The target is tRNA-specific adenosine deaminase.

Target sequence: MNLEDSYDDNYFMKKALQEAEMALEKGEVPVGAVIVIDNRVIARGHNLTETLNDVTAHAEMQAITAAANFLGGKYLKNCTLYVTLEPCQMCAGALYWSQISNIVYGARDEDRGCIKLNTKLHPKTVMKGGIMAEEASNLLKQFFIQKRNLN

Starting minibinder: ENEAGYMRFVIEVEEKDVKYYLDRLARLMAKNDLNAQVEQRKEGGKWFLYIEVIVDEDEDPEDIEEKVRRLVKENIPEIEILDAKFEPNQ

Predicted starting complex, target first:
């Protein structure tokens, strides 16, 4: 068994899902993200739009800023973003500027996902999805059911 | 003048091969400067890979389809594209 096989996409997506669960506990849309370089998580984030009164405070935005701070630089080359929901138009734009090497998403966003909005990433960015998609989707469903019952 | 949208390609794979071809296809698209995402999906007990490639208004969907089919045939000849469809943004 190879140690690197133990740090696969599922492993890191589970970390992003833990961040999404923290968002859920705060009454935020449960989207979580981690950024990884060399099999090391260097940044974490989750949705904080209600907490910060900032419509741009998505999981990806929090993680990008934290990763840049960790690395001491603005570019995220050789980094992989794991995010529980397909990036939206805004976050895809931020990821473009970051020059991130890899993006792995969980659930597809049928309404605001970057592909349906024809939003380009940097062509060199590798983008794949569907990793733990059912788990990611279930957290979103849980949030919207809870939100409906409280209102 | 062409419509903006994306091309969608469908490939069926065995469960044991999903990770391998997901990674290879996603890297192949990026290496060739295609604005794409590759998504794994389980439907009816079978596994599929969806390649979705952005097509701008100044691009011909047929040219993008031909390029992707050529890249897959040349680099991963053992897999077969089952369907290809242009999805306009409208």
């Amino acid at each position: 068994m190879n140690l690197e096989d133990s740090y696969d996409d599922n492993y890191f997506m589970k970390k992003a899902l833990q961040e999404a669960e923290m968002a859920l506990e705060k009454g935020e849309v449960p989207v979580g993200a981690v950024i990884v370089i060399d099999n090391r998580v260097i940044a974490r984030g989750h949705n904080l739009t209600e907490t910060l009164n900032d419509v741009t405070a998505h999981a990806e935005m929090q993680a990008i800023t934290a990763a840049a701070n960790f690395l001491g630089g603005k570019y995220l080359k050789n980094c992989t973003l794991y995010v529980t929901l397909e990036p939206c138009q805004m976050c895809a734009g931020a990821l473009y500027w970051s020059q991130i090497s890899n993006i792995v998403y969980g659930a597809r966003d049928e309404d605001r996902g970057c592909i349906k909005l024809n939003t380009k990433l940097h062509p060199k960015t590798v983008m794949k999805g569907g990793i733990m998609a059912e788990e990611a989707s279930n957290l979103l469903k849980q949030f919207f059911i809870q939100k409906r019952n409280l209102n | 003048e062409n419509e903006a949208g994306y091309m969608r390609f469908v490939i069926e794979v065995e469960e044991k091969d999903v990770k391998y071809y997901l990674d290879r296809l996603a890297r192949l698209m990026a290496k060739n400067d295609l604005n794409a995402q590759v998504e794994q999906r389980k439907e009816g007990g079978k596994w599929f890979l969806y390649i979705e490639v952005i097509v701008d208004e100044d691009e011909d969907p047929e040219d993008i389809e031909e390029k992707v089919r050529r890249l897959v045939k040349e680099n991963i000849p053992e897999i077969e594209i089952l369907d290809a469809k242009f999805e306009p943004n409208q």

Every structure and effect here is a prediction, and none rests on a binding measurement.

## Round 1: L22Q + E52F

The binder's L22 packs against target K128, while E52 forms a salt bridge with target R108 and touches I115. What does L22Q + E52F do?

Result: The predicted effect is strongly negative, with no reliable pose. Lost packing or lost charge pairing could be responsible.

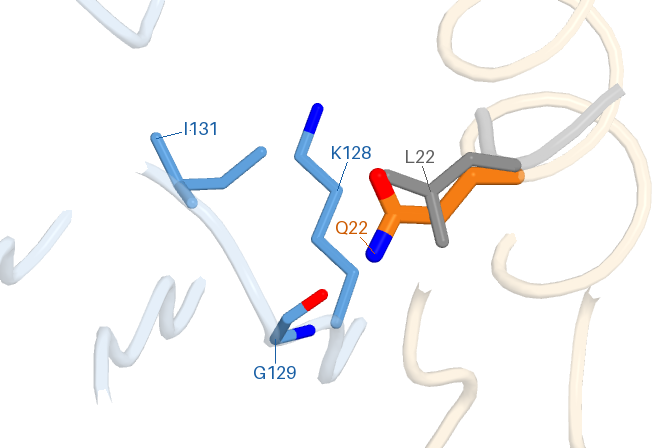
L22Q overlaid on the baseline pose near K128, with the old side chain gray, the new orange and target residues blue. These views use one predicted model apiece and draw its polar contacts as dashes; the description keeps to bonds found in a majority of the models.

## Round 2: A26M + E39M

Helix residue A26 grazes target V126, M127 and K128. Strand residue E39 hydrogen-bonds to target Y105, pairs with R108 and touches G129. How does A26M + E39M fare?

Result: The complex becomes uncertain, a large negative effect. Methionine may crowd position 26, but neither replacement is tested alone.

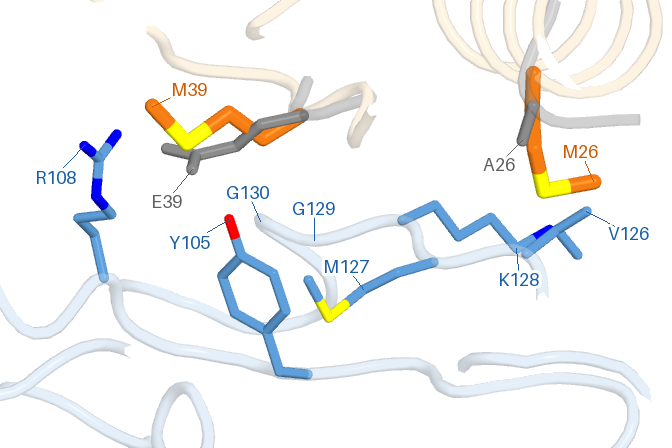
A26M + E39M near target Y105, R108 and V126 to G130.

## Round 3: N89W

Near the binder's end, N89 barely reaches target K116 and N118. What follows from N89W?

Result: The predicted effect is sharply negative. Tryptophan packs against target I115, K116 and N118, but binder I54 loses N118, suggesting that the ring displaces useful packing.

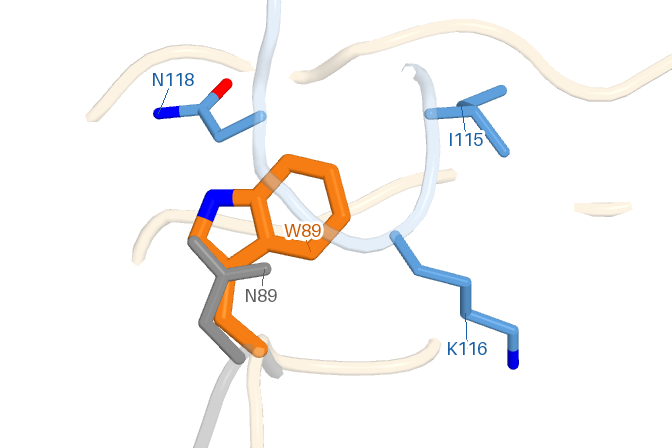
N89W beside target I115, K116 and N118.

## Round 4: D56Y

In a binder loop, D56 makes a salt bridge with target K120. What happens with D56Y?

Result: No dependable pose emerges, and the effect is strongly negative. A neutral ring probably cannot replace the charge pair.

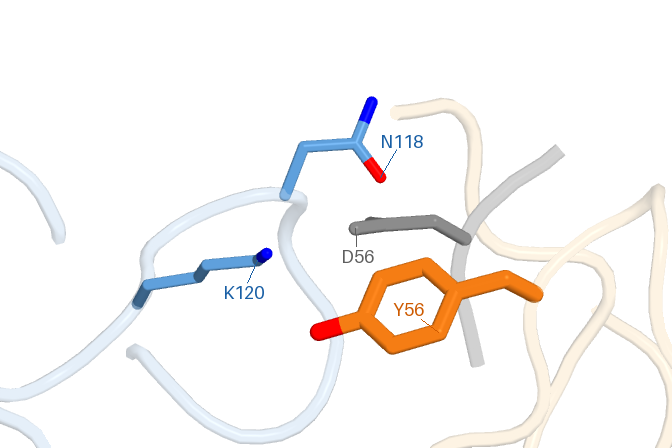
D56Y beside target N118 and K120.

## Round 5: Y6K

On the binder's first strand, Y6 rests against target I115. What does Y6K bring?

Result: A large negative effect, with the binder's placement uncertain. Lysine likely covers the hydrophobic isoleucine less well than a ring does.

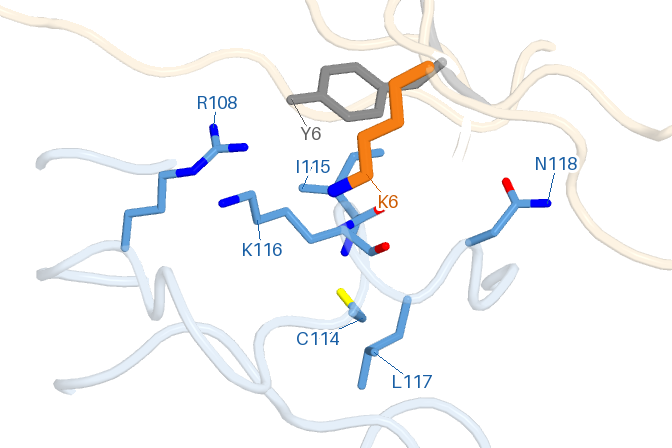
Y6K overlaid on the baseline pose near target R108 and I115.

## Round 6: Q37E + E39R

The binder's Q37 hydrogen-bonds to target E86 and Y105 and packs against I115 and M127. Nearby, E39 pairs with target R108. How does Q37E + E39R compare?

Result: The predicted effect is heavily negative. E37 keeps the Y105 bond but sits near acidic E86, while R39 faces basic R108. Either repulsion could contribute.

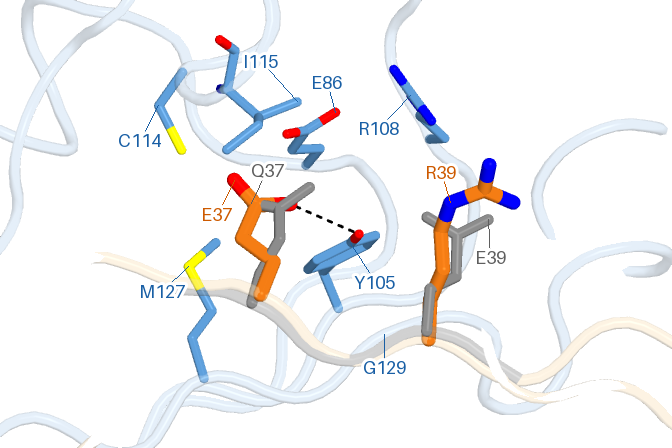
Q37E + E39R near target E86, Y105 and R108.

## Round 7: E39W

Binder E39 has polar links to target Y105 and R108 and packs against G129. What about E39W?

Result: The predicted effect is neutral, so the baseline stays. Tryptophan gives up those links but packs against R108 and G129. Elsewhere, binder R41 gains a salt bridge to target E110, and binder D33 loses its bridge to K124. Gains and losses may cancel.

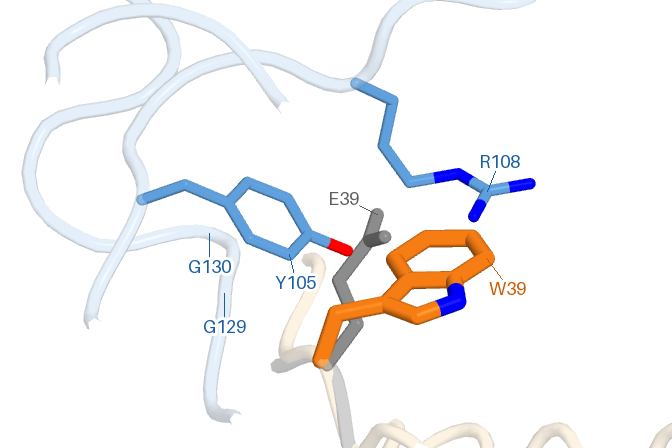
E39W beside target Y105, R108 and G129.

## Round 8: Y6E

Binder Y6 covers target I115. How does Y6E, an acidic replacement, fare?

Result: Again the effect is strongly negative and the pose unresolved. With both charges disfavored, losing the ring is the likelier cause.

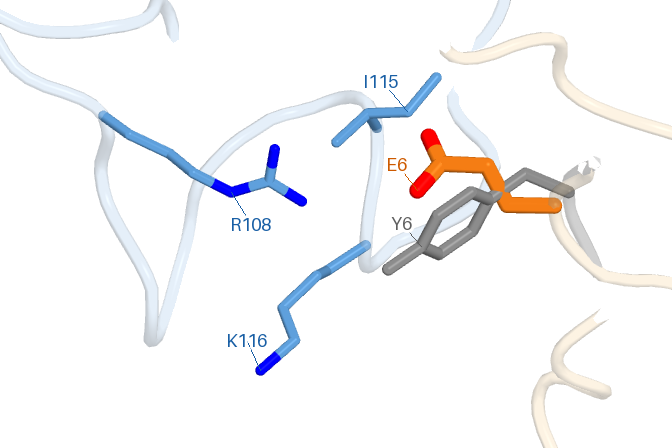
Y6E overlaid on the baseline pose near target R108, I115 and K116.

## Round 9: D33R + I54T

Loop residue D33 pairs with target K124, and strand residue I54 packs against target I115, N118, T119 and K120. What does D33R + I54T do?

Result: The predicted effect is negative by a wide margin. R33 only brushes target P123, and T54 retains just N118. The missing salt bridge, the reduced packing or both may explain it.

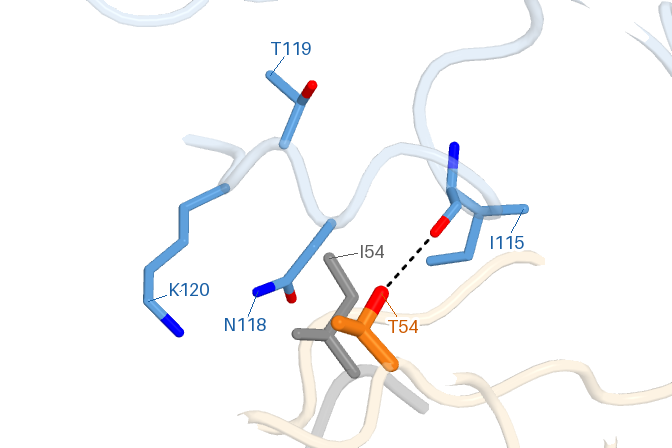
I54T beside target I115 and N118 to K120.

## Round 10: E52R + D56H

The binder's E52 and D56 pair with target R108 and K120, respectively. What comes of E52R + D56H?

Result: A large negative effect leaves no credible pose. Arginine may be repelled by R108, and histidine lacks the negative charge that suits K120, but their shares cannot be separated.

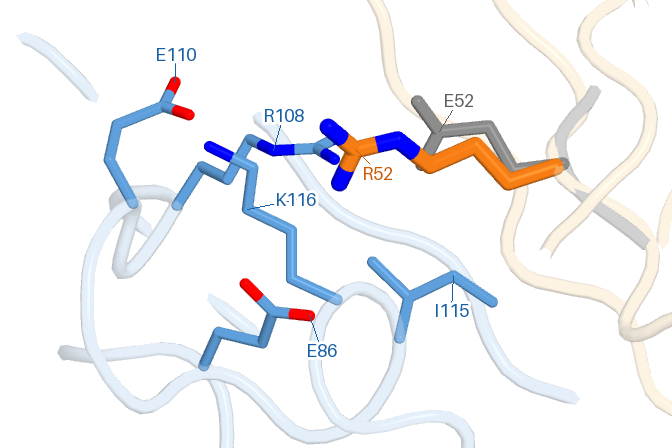
E52R overlaid on the baseline pose near target R108 and I115.

## Round 11: N89Q

Binder N89 lies at the fringe of target K116 and N118. What does N89Q, one methylene longer, change?

Result: The predicted effect is positive, and N89Q joins the baseline. Glutamine also reaches target L117, though all its contacts remain faint and do little to explain the gain.

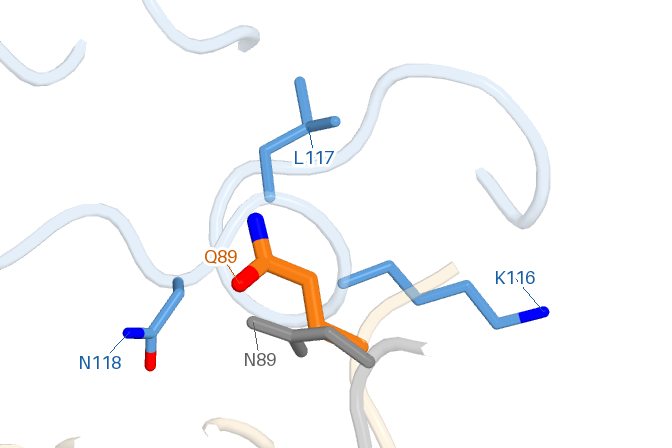
N89Q beside target K116, L117 and N118.

## Round 12: A30D

On the binder's helix, A30 packs against target V126. What is the effect of A30D?

Result: It is strongly negative, with no trustworthy pose. Pressing a carboxylate against valine probably strips away its water without offering a partner.

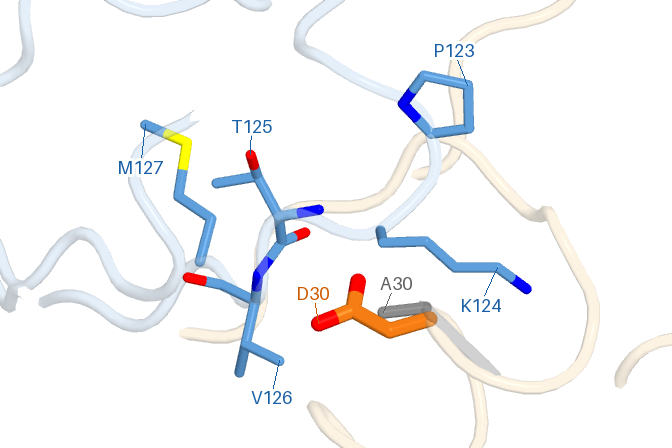
A30D overlaid on the baseline pose near target K124 and V126.

## Round 13: N35W

The binder's loop residue N35 leans on target K120. How does N35W compare?

Result: The predicted effect is neutral, and the baseline stands. Tryptophan keeps K120 and adds target P123, while binder Y6 loses a contact with K116. This site seems to have room for bulk without rewarding it.

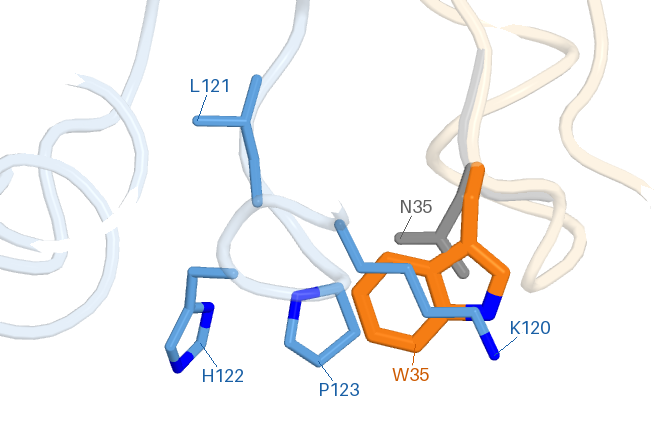
N35W beside target K120 to P123.

## Round 14: N35E + Q40T

Binder N35 touches target K120. Q40 joins its backbone to that of target G129 and hydrogen-bonds to the backbone of G130. What follows from N35E + Q40T?

Result: The effect is strongly negative, and the docking is uncertain. Threonine may be too short to reach G130, though the new charge at 35 could also matter.

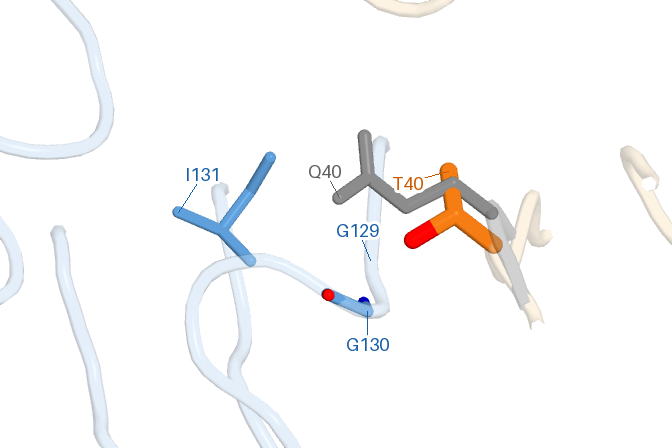
Q40T overlaid on the baseline pose near target G129 to I131.

## Round 15: Q37A

Binder Q37 bonds to target E86 and Y105 and packs against I115 and M127. What does Q37A do?

Result: No convincing pose remains, and the predicted effect is strongly negative. Alanine cannot make those hydrogen bonds and probably leaves a gap.

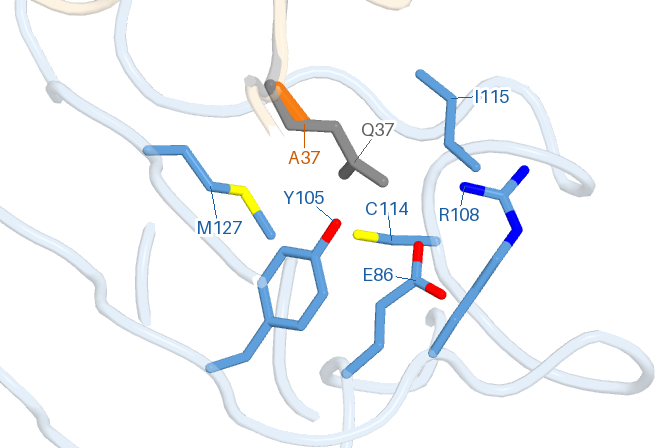
Q37A overlaid on the baseline pose near target E86, Y105 and M127.

## Round 16: Q37A + E52F

Binder Q37 bonds to target E86 and Y105, and both it and E52, the partner of target R108, touch I115. How does Q37A + E52F fare?

Result: The predicted effect is positive, and both replacements enter the baseline. A37 touches only target M127, while F52 packs against R108 and I115. Binder Q89 gains a hydrogen bond to the target's L117 backbone, although E39 loses its salt bridge to R108.

Since Q37A alone is strongly negative, E52F makes the difference here, perhaps by filling space that glutamine vacates. Crowding by Q37 might likewise explain round 1, though L22Q clouds that comparison.

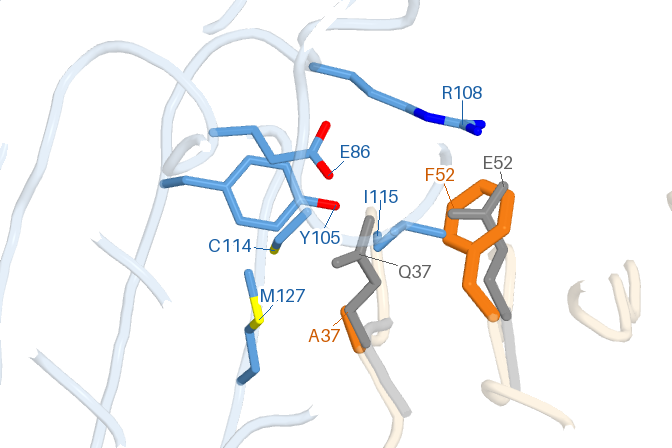
Q37A + E52F near target Y105, R108, I115 and M127.

## What the target wants

The best design carries Q37A + E52F + N89Q. It is predicted to be far better than the start, with a confidently modelled interface.

Final sequence: ENEAGYMRFVIEVEEKDVKYYLDRLARLMAKNDLNAAVEQRKEGGKWFLYIFVIVDEDEDPEDIEEKVRRLVKENIPEIEILDAKFEPQQ

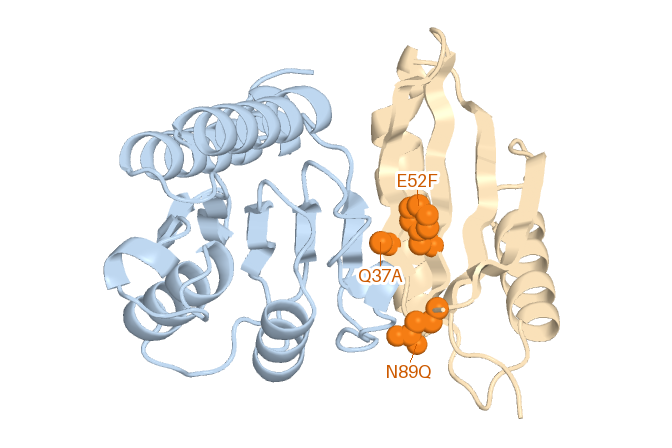
The final complex, with the target pale blue, the binder pale orange and the replaced side chains as orange spheres.

The predictions favor a binder strand whose backbone, at V38 and Q40, pairs with target M127 and G129. Beside it, they favor aromatic cover for target I115 from Y6 and F52, with the small A37 accompanying F52. On the binder's helix, nonpolar L22, A26 and A30 lie against target K128 and V126, while I54 packs against the target's N118 to K120 loop.

Acidic D23, D33 and D56 meet target K128, K124 and K120, with the clearest support for D56. Glutamine is favored at binder position 89, and positions 35 and 39 tolerate tryptophan without gain.

The predictions argue against charges at binder positions 6 and 30, tryptophan at 89, tyrosine at 56, and shrinking 37 on its own. Arginine facing target R108 also looks unfavorable, though it appears only in paired replacements.